# Substitutions in a minibinder designed against YusO

The target is the putative HTH-type transcriptional regulator YusO from Planctomycetota.

Target sequence: MSPNKKSEPTQDPRPLQQELKKKAPFTSPHQEAVLNVLRTSDQFQNRFCRLLRKYGLTGSQYNVLRILRGEGKPLPSLEIADRMIQVVPAITGLIDRLEKQGFVSRDRSTVDRRVVNVAITNKGLDVLEPLDRPVETLHKQLLKHLDRSELSQLNHLLEKARSRLDAADD

Starting binder sequence: MELLEELLKAKSTKEAYRIGIEINSIIDNKLNDPEIAKALIKEAEEFLEKAKKLPESPTQSAKIEAYTSVIRTLKEKYEKLLQ

Modelled complex:
């Protein structure tokens, strides 16, 4: 507990190895980075889940409603699935639950009957409206200790990290 | 189009999104003249720039997103009408 410096951060970042109480070093900087991303994602998701639970929504339900609201018109369910932040194994079950709650409506395309179009309802807009400011605030609070340059660098590095995944599966 | 101006004047995020959805429905179901579509694109882009100059708020963000959706819908409709 000695004071370190004049600009003492109250919460200096701790290495992941220390947080996990890991005795041996990571096998590579690649392993350490992957695990840091997974741990950070889990902590962010937990915070969003706690917020969204107060409004009766899961993270996936919130994501669907935001996609539909942002699109501003009906979308096929498979297009919704493609736009999700996280993969949803059974998009139809998620849409079923949202429809039962009255947050979305669906109707089969008259052009292609295999296509089911999903639209956000007024009740869906109602549930999202009180969340807009709290969600914005949570985004800022989670990363307020990073400055603009650090946020830009973080975004760039995460995007770069994902770019090689398409080359394997194209 | 009067709804484009009403969107700029929206007082809440819900109102902004609702108006955007209404405009998109009108575009998809009632717009059938490519010259009108082209003129509406220009008008909507001008309103988008006005929305970007509003004070930062959740309502400003909703207007920007709604105008962006409207512009995309108009451009898609314009392309279909040219075929």
């Amino acid at each position: 507990m000695s004071p370190n410096k004049k600009s003492e951060p109250t919460q200096d970042p701790r290495p992941l190895q220390q947080e996990l109480k890991k005795k041996a070093p990571f096998t590579s900087p690649h392993q350490e980075a992957v695990l840091n991303v997974l741990r950070t994602s889990d902590q962010f998701q937990n915070r969003f889940c706690r917020l969204l639970r107060k409004y009766g929504l899961t993270g996936s339900q919130y994501n669907v409603l935001r996609i539909l609201r942002g699109e501003g018109k009906p979308l096929p369910s498979l297009e919704i699935a493609d736009r999700m932040i996280q993969v949803v194994p059974a998009i139809t079950g998620l849409i079923d639950r949202l429809e039962k709650q009255g947050f979305v409506s669906r109707d089969r395309s008259t052009v292609d009957r295999r296509v089911v179009n999903v639209a956000i309802t007024n009740k869906g807009l109602d549930v999202l409206e009180p969340l807009d400011r709290p969600v914005e605030t949570l985004h800022k609070q989670l990363l307020k200790h990073l400055d603009r340059s650090e946020l830009s660098q973080l975004n760039h590095l995460l995007e770069k990290a994902r770019s090689r995944l398409d080359a394997a599966d194209d | 189009m009067e709804l484009l101006e009403e969107l700029l004047k929206a007082k809440s995020t819900k109102e902004a999104y609702r108006i955007g959805i209404e405009i998109n429905s009108i575009i998809d179901n009632k717009l059938n003249d490519p010259e009108i579509a082209k003129a509406l694109i220009k008008e909507a882009e001008e309103f988008l720039e006005k929305a970007k100059k509003l004070p930062e708020s959740p309502t400003q963000s909703a207007k920007i997103e709604a105008y962006t959706s409207v512009i995309r819908t108009l451009k898609e409709k314009y392309e279909k009408l040219l075929q």

All structures and outcomes below come from a structural model and are plausible predictions that no measurement has verified.

## Step 1. Tyrosine 17 to phenylalanine

Tyr17, in binder helix 2, lies against the target's Arg69. Changing tyrosine 17 to phenylalanine removes its hydroxyl group. The calculation is indifferent, and the starting sequence remains the working design. Phe17 still rests on Arg69, although the binder's Glu65 loses touch with the target's Gly70. The ring appears sufficient for this contact.

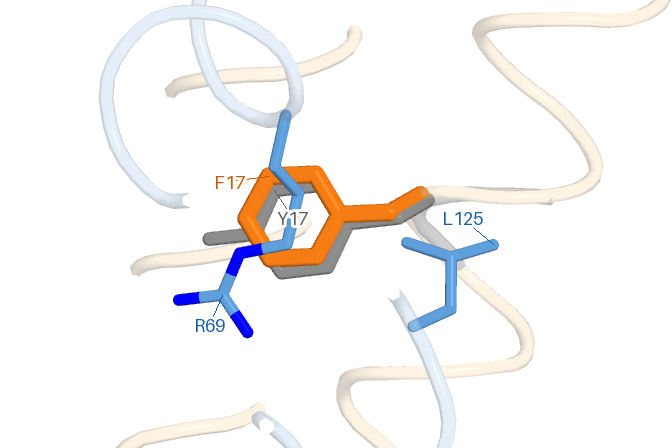
Tyrosine 17 to phenylalanine, with the old side chain in gray, the new one in orange and the target's Arg69 and Leu125 in blue. Here and below, any dashes link polar atoms that lie close in one sampled model; only those that persist from model to model count as bonds in the text.

## Step 2. Glutamate 65 to threonine

In binder helix 4, glutamate 65 to threonine shortens and neutralizes a side chain that sits against the target's Gly70. The substitution is neither favored nor disfavored, so Glu65 stays. Thr65 reaches the same glycine, suggesting that this contact needs no negative charge.

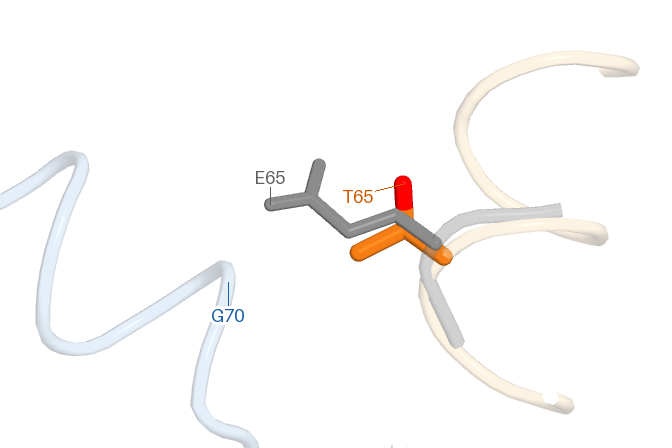
Glutamate 65 to threonine, beside the target's Gly70.

## Step 3. Aspartate 28 to leucine

Asp28, in binder helix 2, only grazes the target's Lys73. Changing aspartate 28 to leucine is favored by the calculation, and the variant becomes the working design. Leu28 settles against Lys73, and the binder's Thr73 now also touches that lysine and hydrogen bonds to it. Lysine carries its charge at the end of a hydrocarbon stem, which leucine probably covers better than a short carboxylate can.

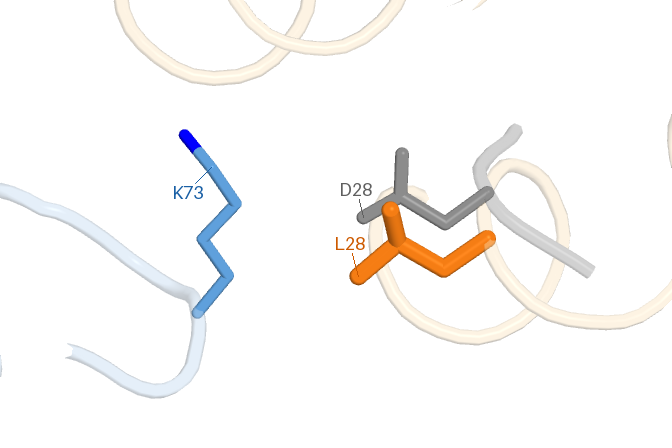
Aspartate 28 to leucine, with the target's Lys73.

## Step 4. Tyrosine 17 to glutamine

The binder substitution tyrosine 17 to glutamine puts a flexible amide in place of the ring lying on the target's Arg69. The calculation strongly disfavors it, and Tyr17 is retained. The model cannot place this variant reliably on the target, so no new contacts can be described. Since phenylalanine is tolerated, the likely requirement is a broad ring surface against the arginine.

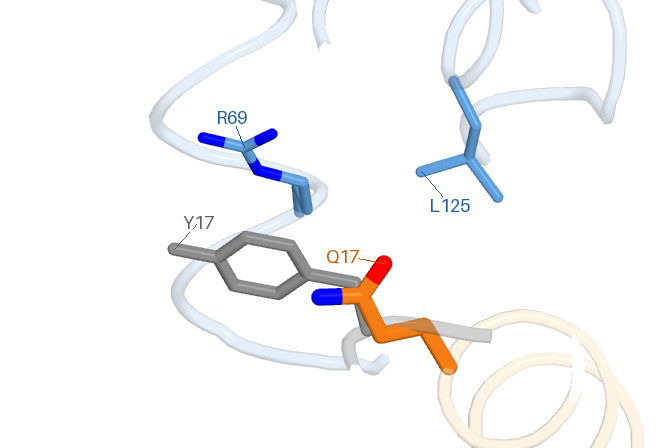
Tyrosine 17 to glutamine, with the target's Arg69 and Leu125.

## Step 5. Proline 58 to leucine

In the working design, Pro58 of helix 4 makes only marginal contact with the target's Glu136. Proline 58 to leucine is favored and carried forward. Leu58 lies against the target's Asp132 and Arg133, while the binder's Asn24 gains close contact with the target's Gly72. The longer nonpolar side chain probably reaches the carbon portions of these charged helix residues more fully than the compact proline ring does.

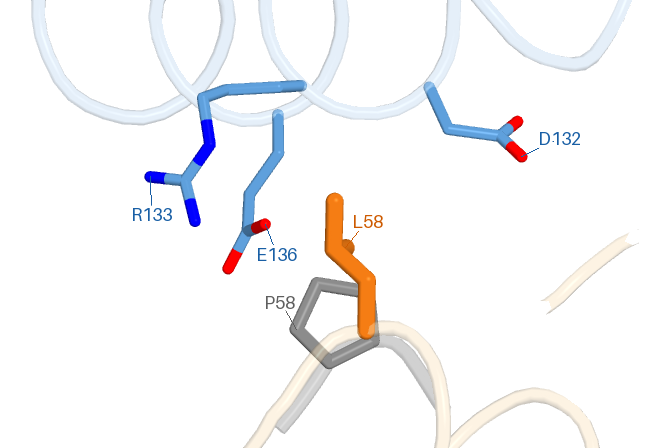
Proline 58 to leucine, with the target's Asp132, Arg133 and Glu136.

## Step 6. Isoleucine 21 to methionine and leucine 58 to proline

This step combines isoleucine 21 to methionine with leucine 58 to proline. Ile21, in binder helix 2, contacts the target's Gly72 and Leu125, and Leu58 rests on the target's Asp132 and Arg133. The pair is disfavored by the calculation and set aside.

Met21 keeps the partners of isoleucine, but Pro58 has no persistent contact, and the binder's Asn24 no longer nestles against Gly72. Undoing step 5 could account for the decline, although the effect of methionine cannot be separated from it.

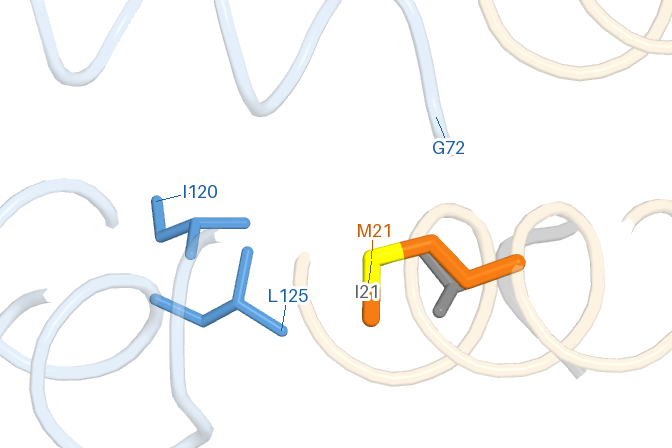
Isoleucine 21 to methionine, with the target's Gly72, Ile120 and Leu125.

## Step 7. Proline 34 to alanine

Proline 34 to alanine alters a position in binder helix 3 that has no lasting contact with the target. The result is essentially unchanged, and the working design keeps proline. Ala34 is likewise clear of the interface. The binder's Lys14 loses its packing against the target's Asp126, at no evident cost.

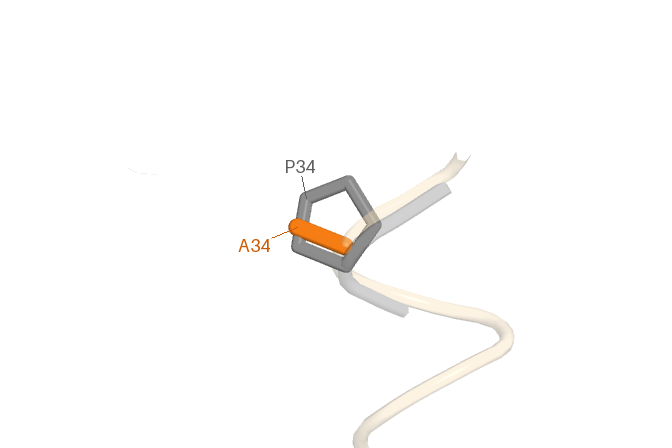
Proline 34 to alanine, with no target residue near enough to show.

## Step 8. Glutamate 65 to arginine and threonine 73 to glutamate

Binder helix 4 receives both glutamate 65 to arginine and threonine 73 to glutamate. Glu65 touches the target's Gly70, while Thr73 lies against the target's Lys73 and hydrogen bonds to it. The calculation disfavors the combination, and neither substitution is kept.

Glu73 stays against Lys73 and forms a salt bridge with it, but also approaches the target's Glu71. Arg65 comes close to the target's Arg66. Elsewhere, the binder's Thr13 and Arg72 gain hydrogen bonds to the target's Asp132 and Glu71 backbone, respectively, and the binder's Asn24 loses its packing with the target's Gly72. Repulsion between like charges may outweigh the gains, though either substitution could be responsible.

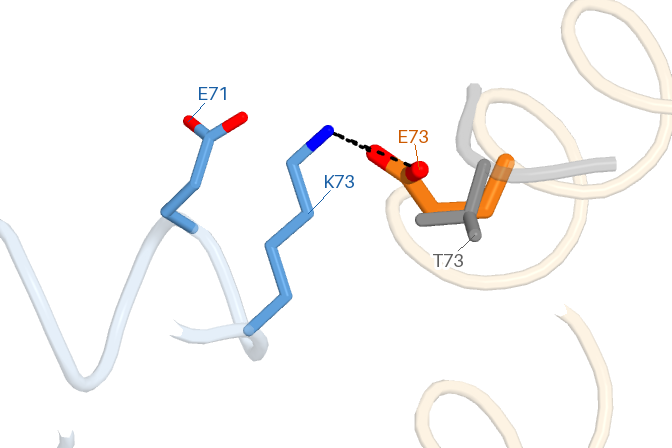
Threonine 73 to glutamate, with the target's Glu71 and Lys73.

## Step 9. Alanine 66 to serine and lysine 80 to alanine

Alanine 66 to serine and lysine 80 to alanine affect positions in binder helix 4 that do not consistently engage the target. The calculation shows no preference, leaving the working design as it is. Neither new residue finds a partner. The binder's Thr13 gains a hydrogen bond to the target's Asp132 and its Leu58 reaches the target's Glu136, while its Lys14 loses packing with the target's Asp126. These shifts have no apparent net effect.

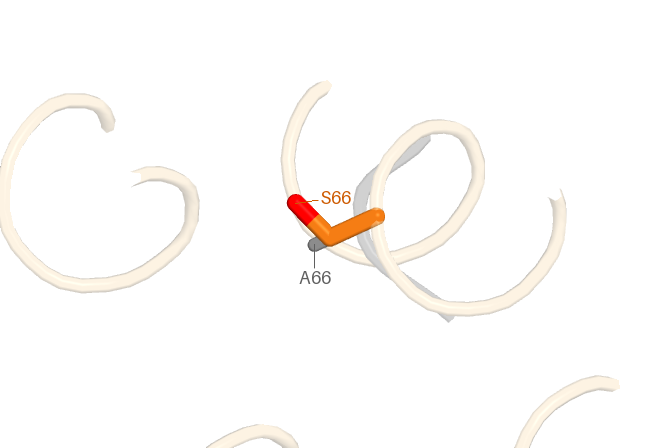
Alanine 66 to serine, with no target residue within drawing range.

## Step 10. Phenylalanine 47 to tyrosine

Phenylalanine 47 to tyrosine adds a hydroxyl to a ring in binder helix 3 that lies outside the interface. The outcome is neutral, and Phe47 remains. Tyr47 does not engage the target either, which probably explains the result. The binder's Lys14 again gives up packing against the target's Asp126.

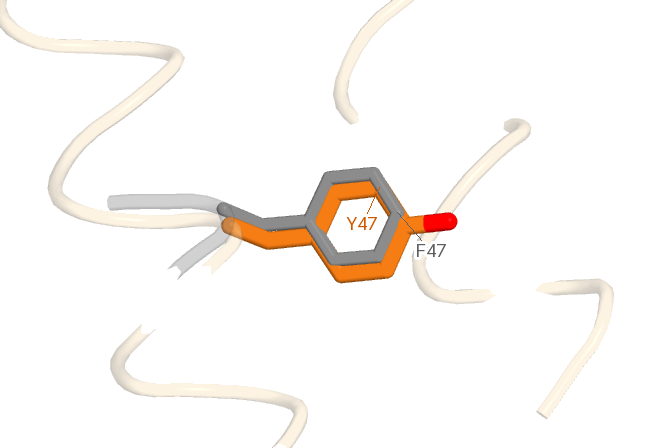
Phenylalanine 47 to tyrosine, with no target residue close enough to appear.

## Step 11. Lysine 14 to arginine

Lys14, in binder helix 2, lies across the target's Leu125 and Asp126 and forms a salt bridge with the latter. Lysine 14 to arginine is neither favored nor disfavored and is not adopted. Arg14 preserves the salt bridge and rests on the target's Leu125 and Glu129. Either long, positively charged side chain seems to suit this acidic stretch of helix.

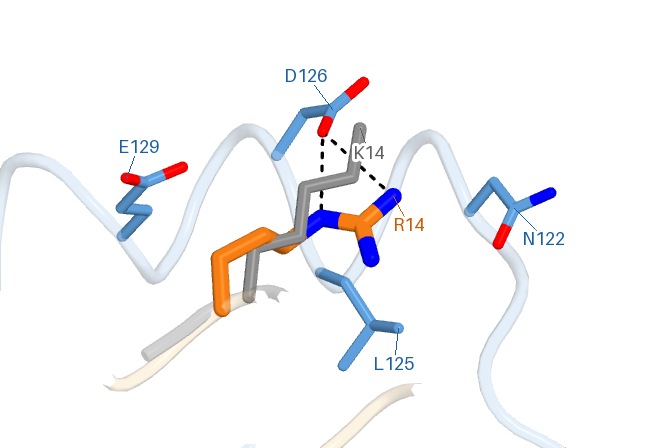
Lysine 14 to arginine, with the target's Asn122, Leu125, Asp126 and Glu129.

## Step 12. Isoleucine 21 to lysine

Isoleucine 21 to lysine introduces a charge where the binder meets the target's Gly72 and Leu125. It is strongly disfavored by the calculation, so Ile21 stays.

Lys21 trades those contacts for a hydrogen bond to the backbone of the target's Ile120, and the binder's Lys14 loses its packing with the target's Leu125 and Asp126. A backbone hydrogen bond is probably poor compensation for disrupting a nonpolar patch and drawing a charged group partly out of water.

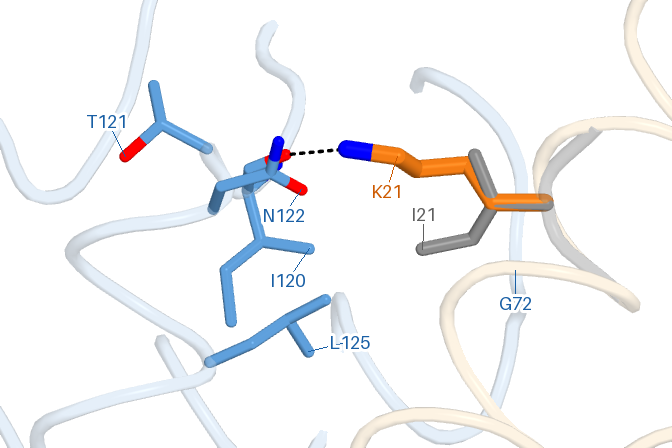
Isoleucine 21 to lysine, with the target's Gly72, Ile120, Thr121, Asn122 and Leu125.

## Step 13. Lysine 14 to glutamine and glutamate 76 to serine

Lysine 14 to glutamine and glutamate 76 to serine neutralize binder residues that form salt bridges with the target's Asp126 and Lys73, respectively. Lys14 also lies against the target's Leu125. Together they are disfavored, and the working design retains both charges.

Gln14 hydrogen bonds to Asp126 and touches the target's Glu129, whereas Ser76, in helix 4, has no regular partner. The binder's Arg18 takes up a salt bridge with Asp126 and a hydrogen bond with the target's Asn122. This rearrangement apparently does not replace the original charge pairs, but the cost cannot be assigned to either position alone.

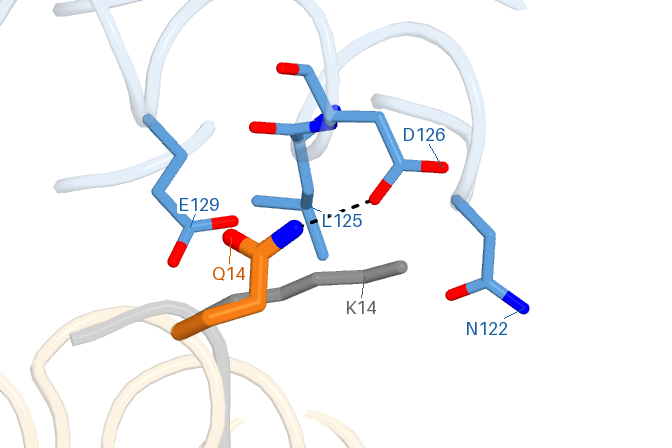
Lysine 14 to glutamine, with the target's Asn122, Leu125, Asp126 and Glu129.

## Step 14. Glutamate 2 to lysine and arginine 18 to threonine

Glutamate 2 to lysine is paired with arginine 18 to threonine. Glu2, in binder helix 1, has no sustained target contact, and Arg18, in helix 2, only brushes the target's Asn122 and Leu125. The calculation favors the pair, and both enter the working design.

Lys2 stays off the interface and Thr18 just skims Leu125, while the binder's Lys14 gains a hydrogen bond to Asn122. A shorter residue at position 18 may leave Lys14 more room, but the contacts explain little, and neither substitution is tested alone.

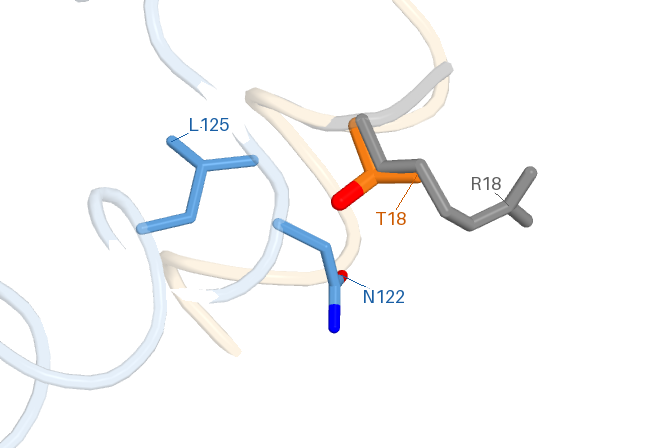
Arginine 18 to threonine, with the target's Asn122 and Leu125.

## Step 15. Tyrosine 78 to arginine

Tyr78, in binder helix 4, has no regular partner on the target. Tyrosine 78 to arginine makes no appreciable difference to the calculation and is not carried forward. Arg78 also lacks a partner, so its added charge probably has little influence on the interface.

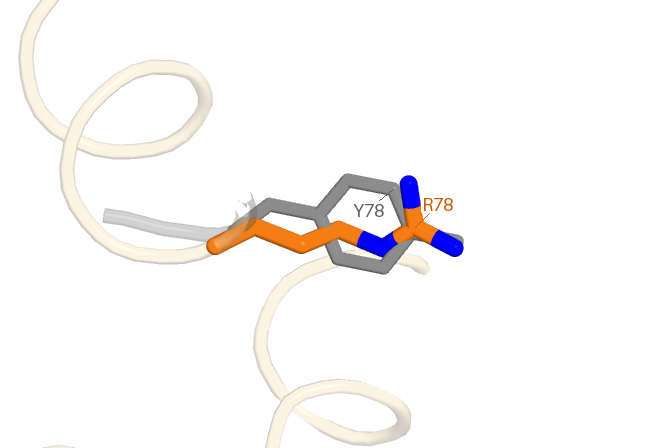
Tyrosine 78 to arginine, with no target residue near enough to draw.

## Step 16. Isoleucine 21 to aspartate and threonine 73 to tryptophan

Isoleucine 21 to aspartate changes the binder residue covering the target's Gly72 and Leu125. It comes with threonine 73 to tryptophan, which replaces a small side chain that touches and hydrogen bonds to the target's Lys73. This variant is strongly disfavored and is discarded.

No dependable arrangement of the complex emerges. A charge on the nonpolar patch is a plausible cause, in line with step 12, although the bulky tryptophan may also contribute.

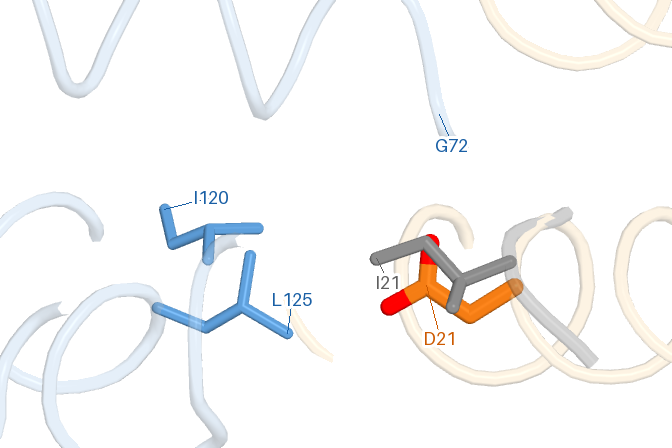
Isoleucine 21 to aspartate, overlaid on the earlier design's pose, with the target's Gly72, Ile120 and Leu125.

## Step 17. Leucine 28 to tryptophan

Leucine 28 to tryptophan enlarges the binder side chain resting on the target's Lys73. The calculation disfavors the substitution, and leucine is kept. Despite its size, Trp28 makes only glancing contact with the lysine, much as aspartate does in the starting design. Fit therefore seems to matter alongside nonpolar character, with the rigid indole less suited to the space.

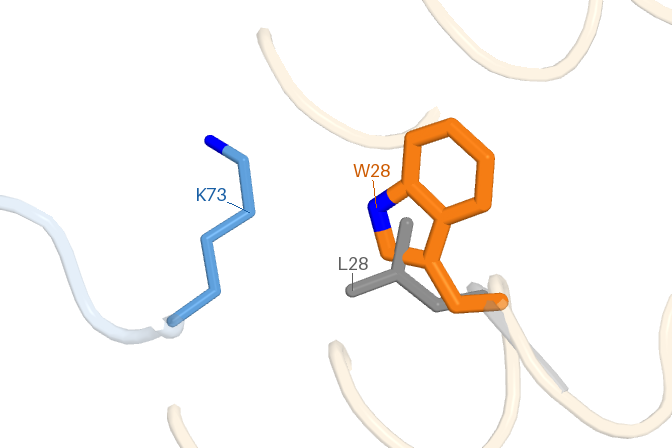
Leucine 28 to tryptophan, beside the target's Lys73.

## Step 18. Glutamine 60 to asparagine

Glutamine 60 to asparagine shortens an amide side chain in binder helix 4 that makes no persistent target contact. The calculation treats the two designs about equally, and Gln60 stays. Asn60 also remains unengaged, consistent with a conservative change outside the interface.

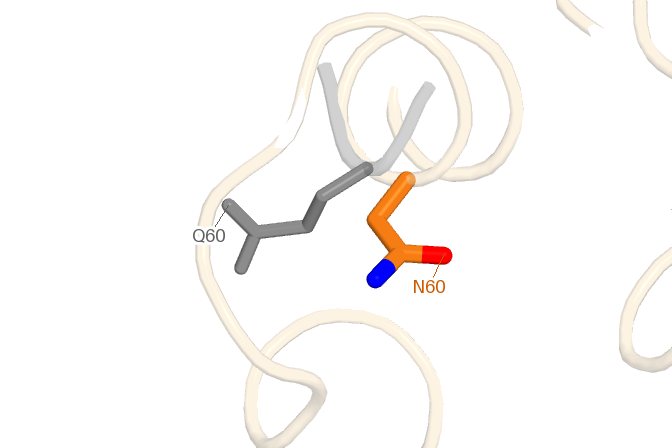
Glutamine 60 to asparagine, with no target residue close enough to include.

## The final design

The best design overall is the working design from step 14. It carries glutamate 2 to lysine, arginine 18 to threonine, aspartate 28 to leucine and proline 58 to leucine. The calculation strongly favors it over the start and predicts its interface with confidence.

Final binder sequence: MKLLEELLKAKSTKEAYTIGIEINSIILNKLNDPEIAKALIKEAEEFLEKAKKLPESLTQSAKIEAYTSVIRTLKEKYEKLLQ

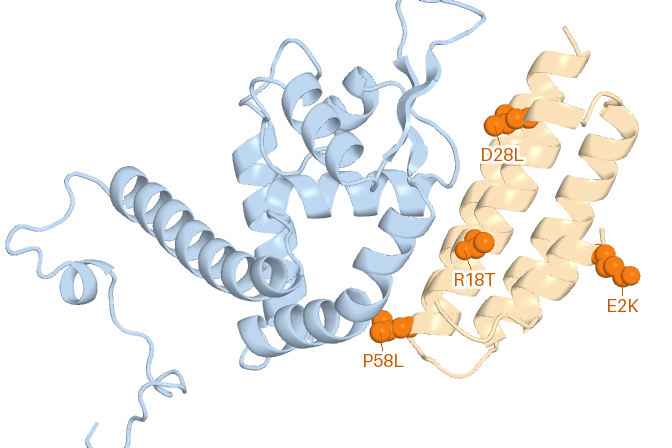
The whole final complex, with the target in pale blue, the binder in pale orange and side chains that differ from the start as orange spheres.

## What the predictions favor against YusO

Binder helices 2 and 4 carry the modelled interface, meeting the target from Arg69 to Lys73 and along the helix from Asn122 to Glu136. The clearest gains come from leucines placed against charged target residues, at binder position 28 against Lys73 and at position 58 against Asp132, Arg133 and Glu136. The predictions also favor an aromatic ring at position 17 over the target's Arg69, and a nonpolar residue such as isoleucine at position 21 over its Gly72 and Leu125.

Polar contacts accompany this packing. Lysine or arginine at binder position 14 pairs with the target's Asp126, while the binder's Thr73 and Glu76 engage the target's Lys73. The binder's Thr13, Asn24 and Ser69 hydrogen bond to the target's Asp132, Gly72 backbone and Glu71 backbone, respectively. The binder's Arg72 forms a salt bridge with Glu71, although it also lies near the like charge of Lys73. Positions 13, 24, 69 and 72 are never varied, so their preferences are unknown. Position 65 accepts glutamate or threonine, and changes confined to positions away from the target make little difference.

The predictions argue against a charge at binder position 21, glutamine at 17, aspartate or tryptophan at 28, and proline at 58. On the evidence of paired substitutions, they also discourage neutralizing positions 14 and 76 together, or giving positions 65 and 73 charges that match the target's nearby Arg66 and Glu71.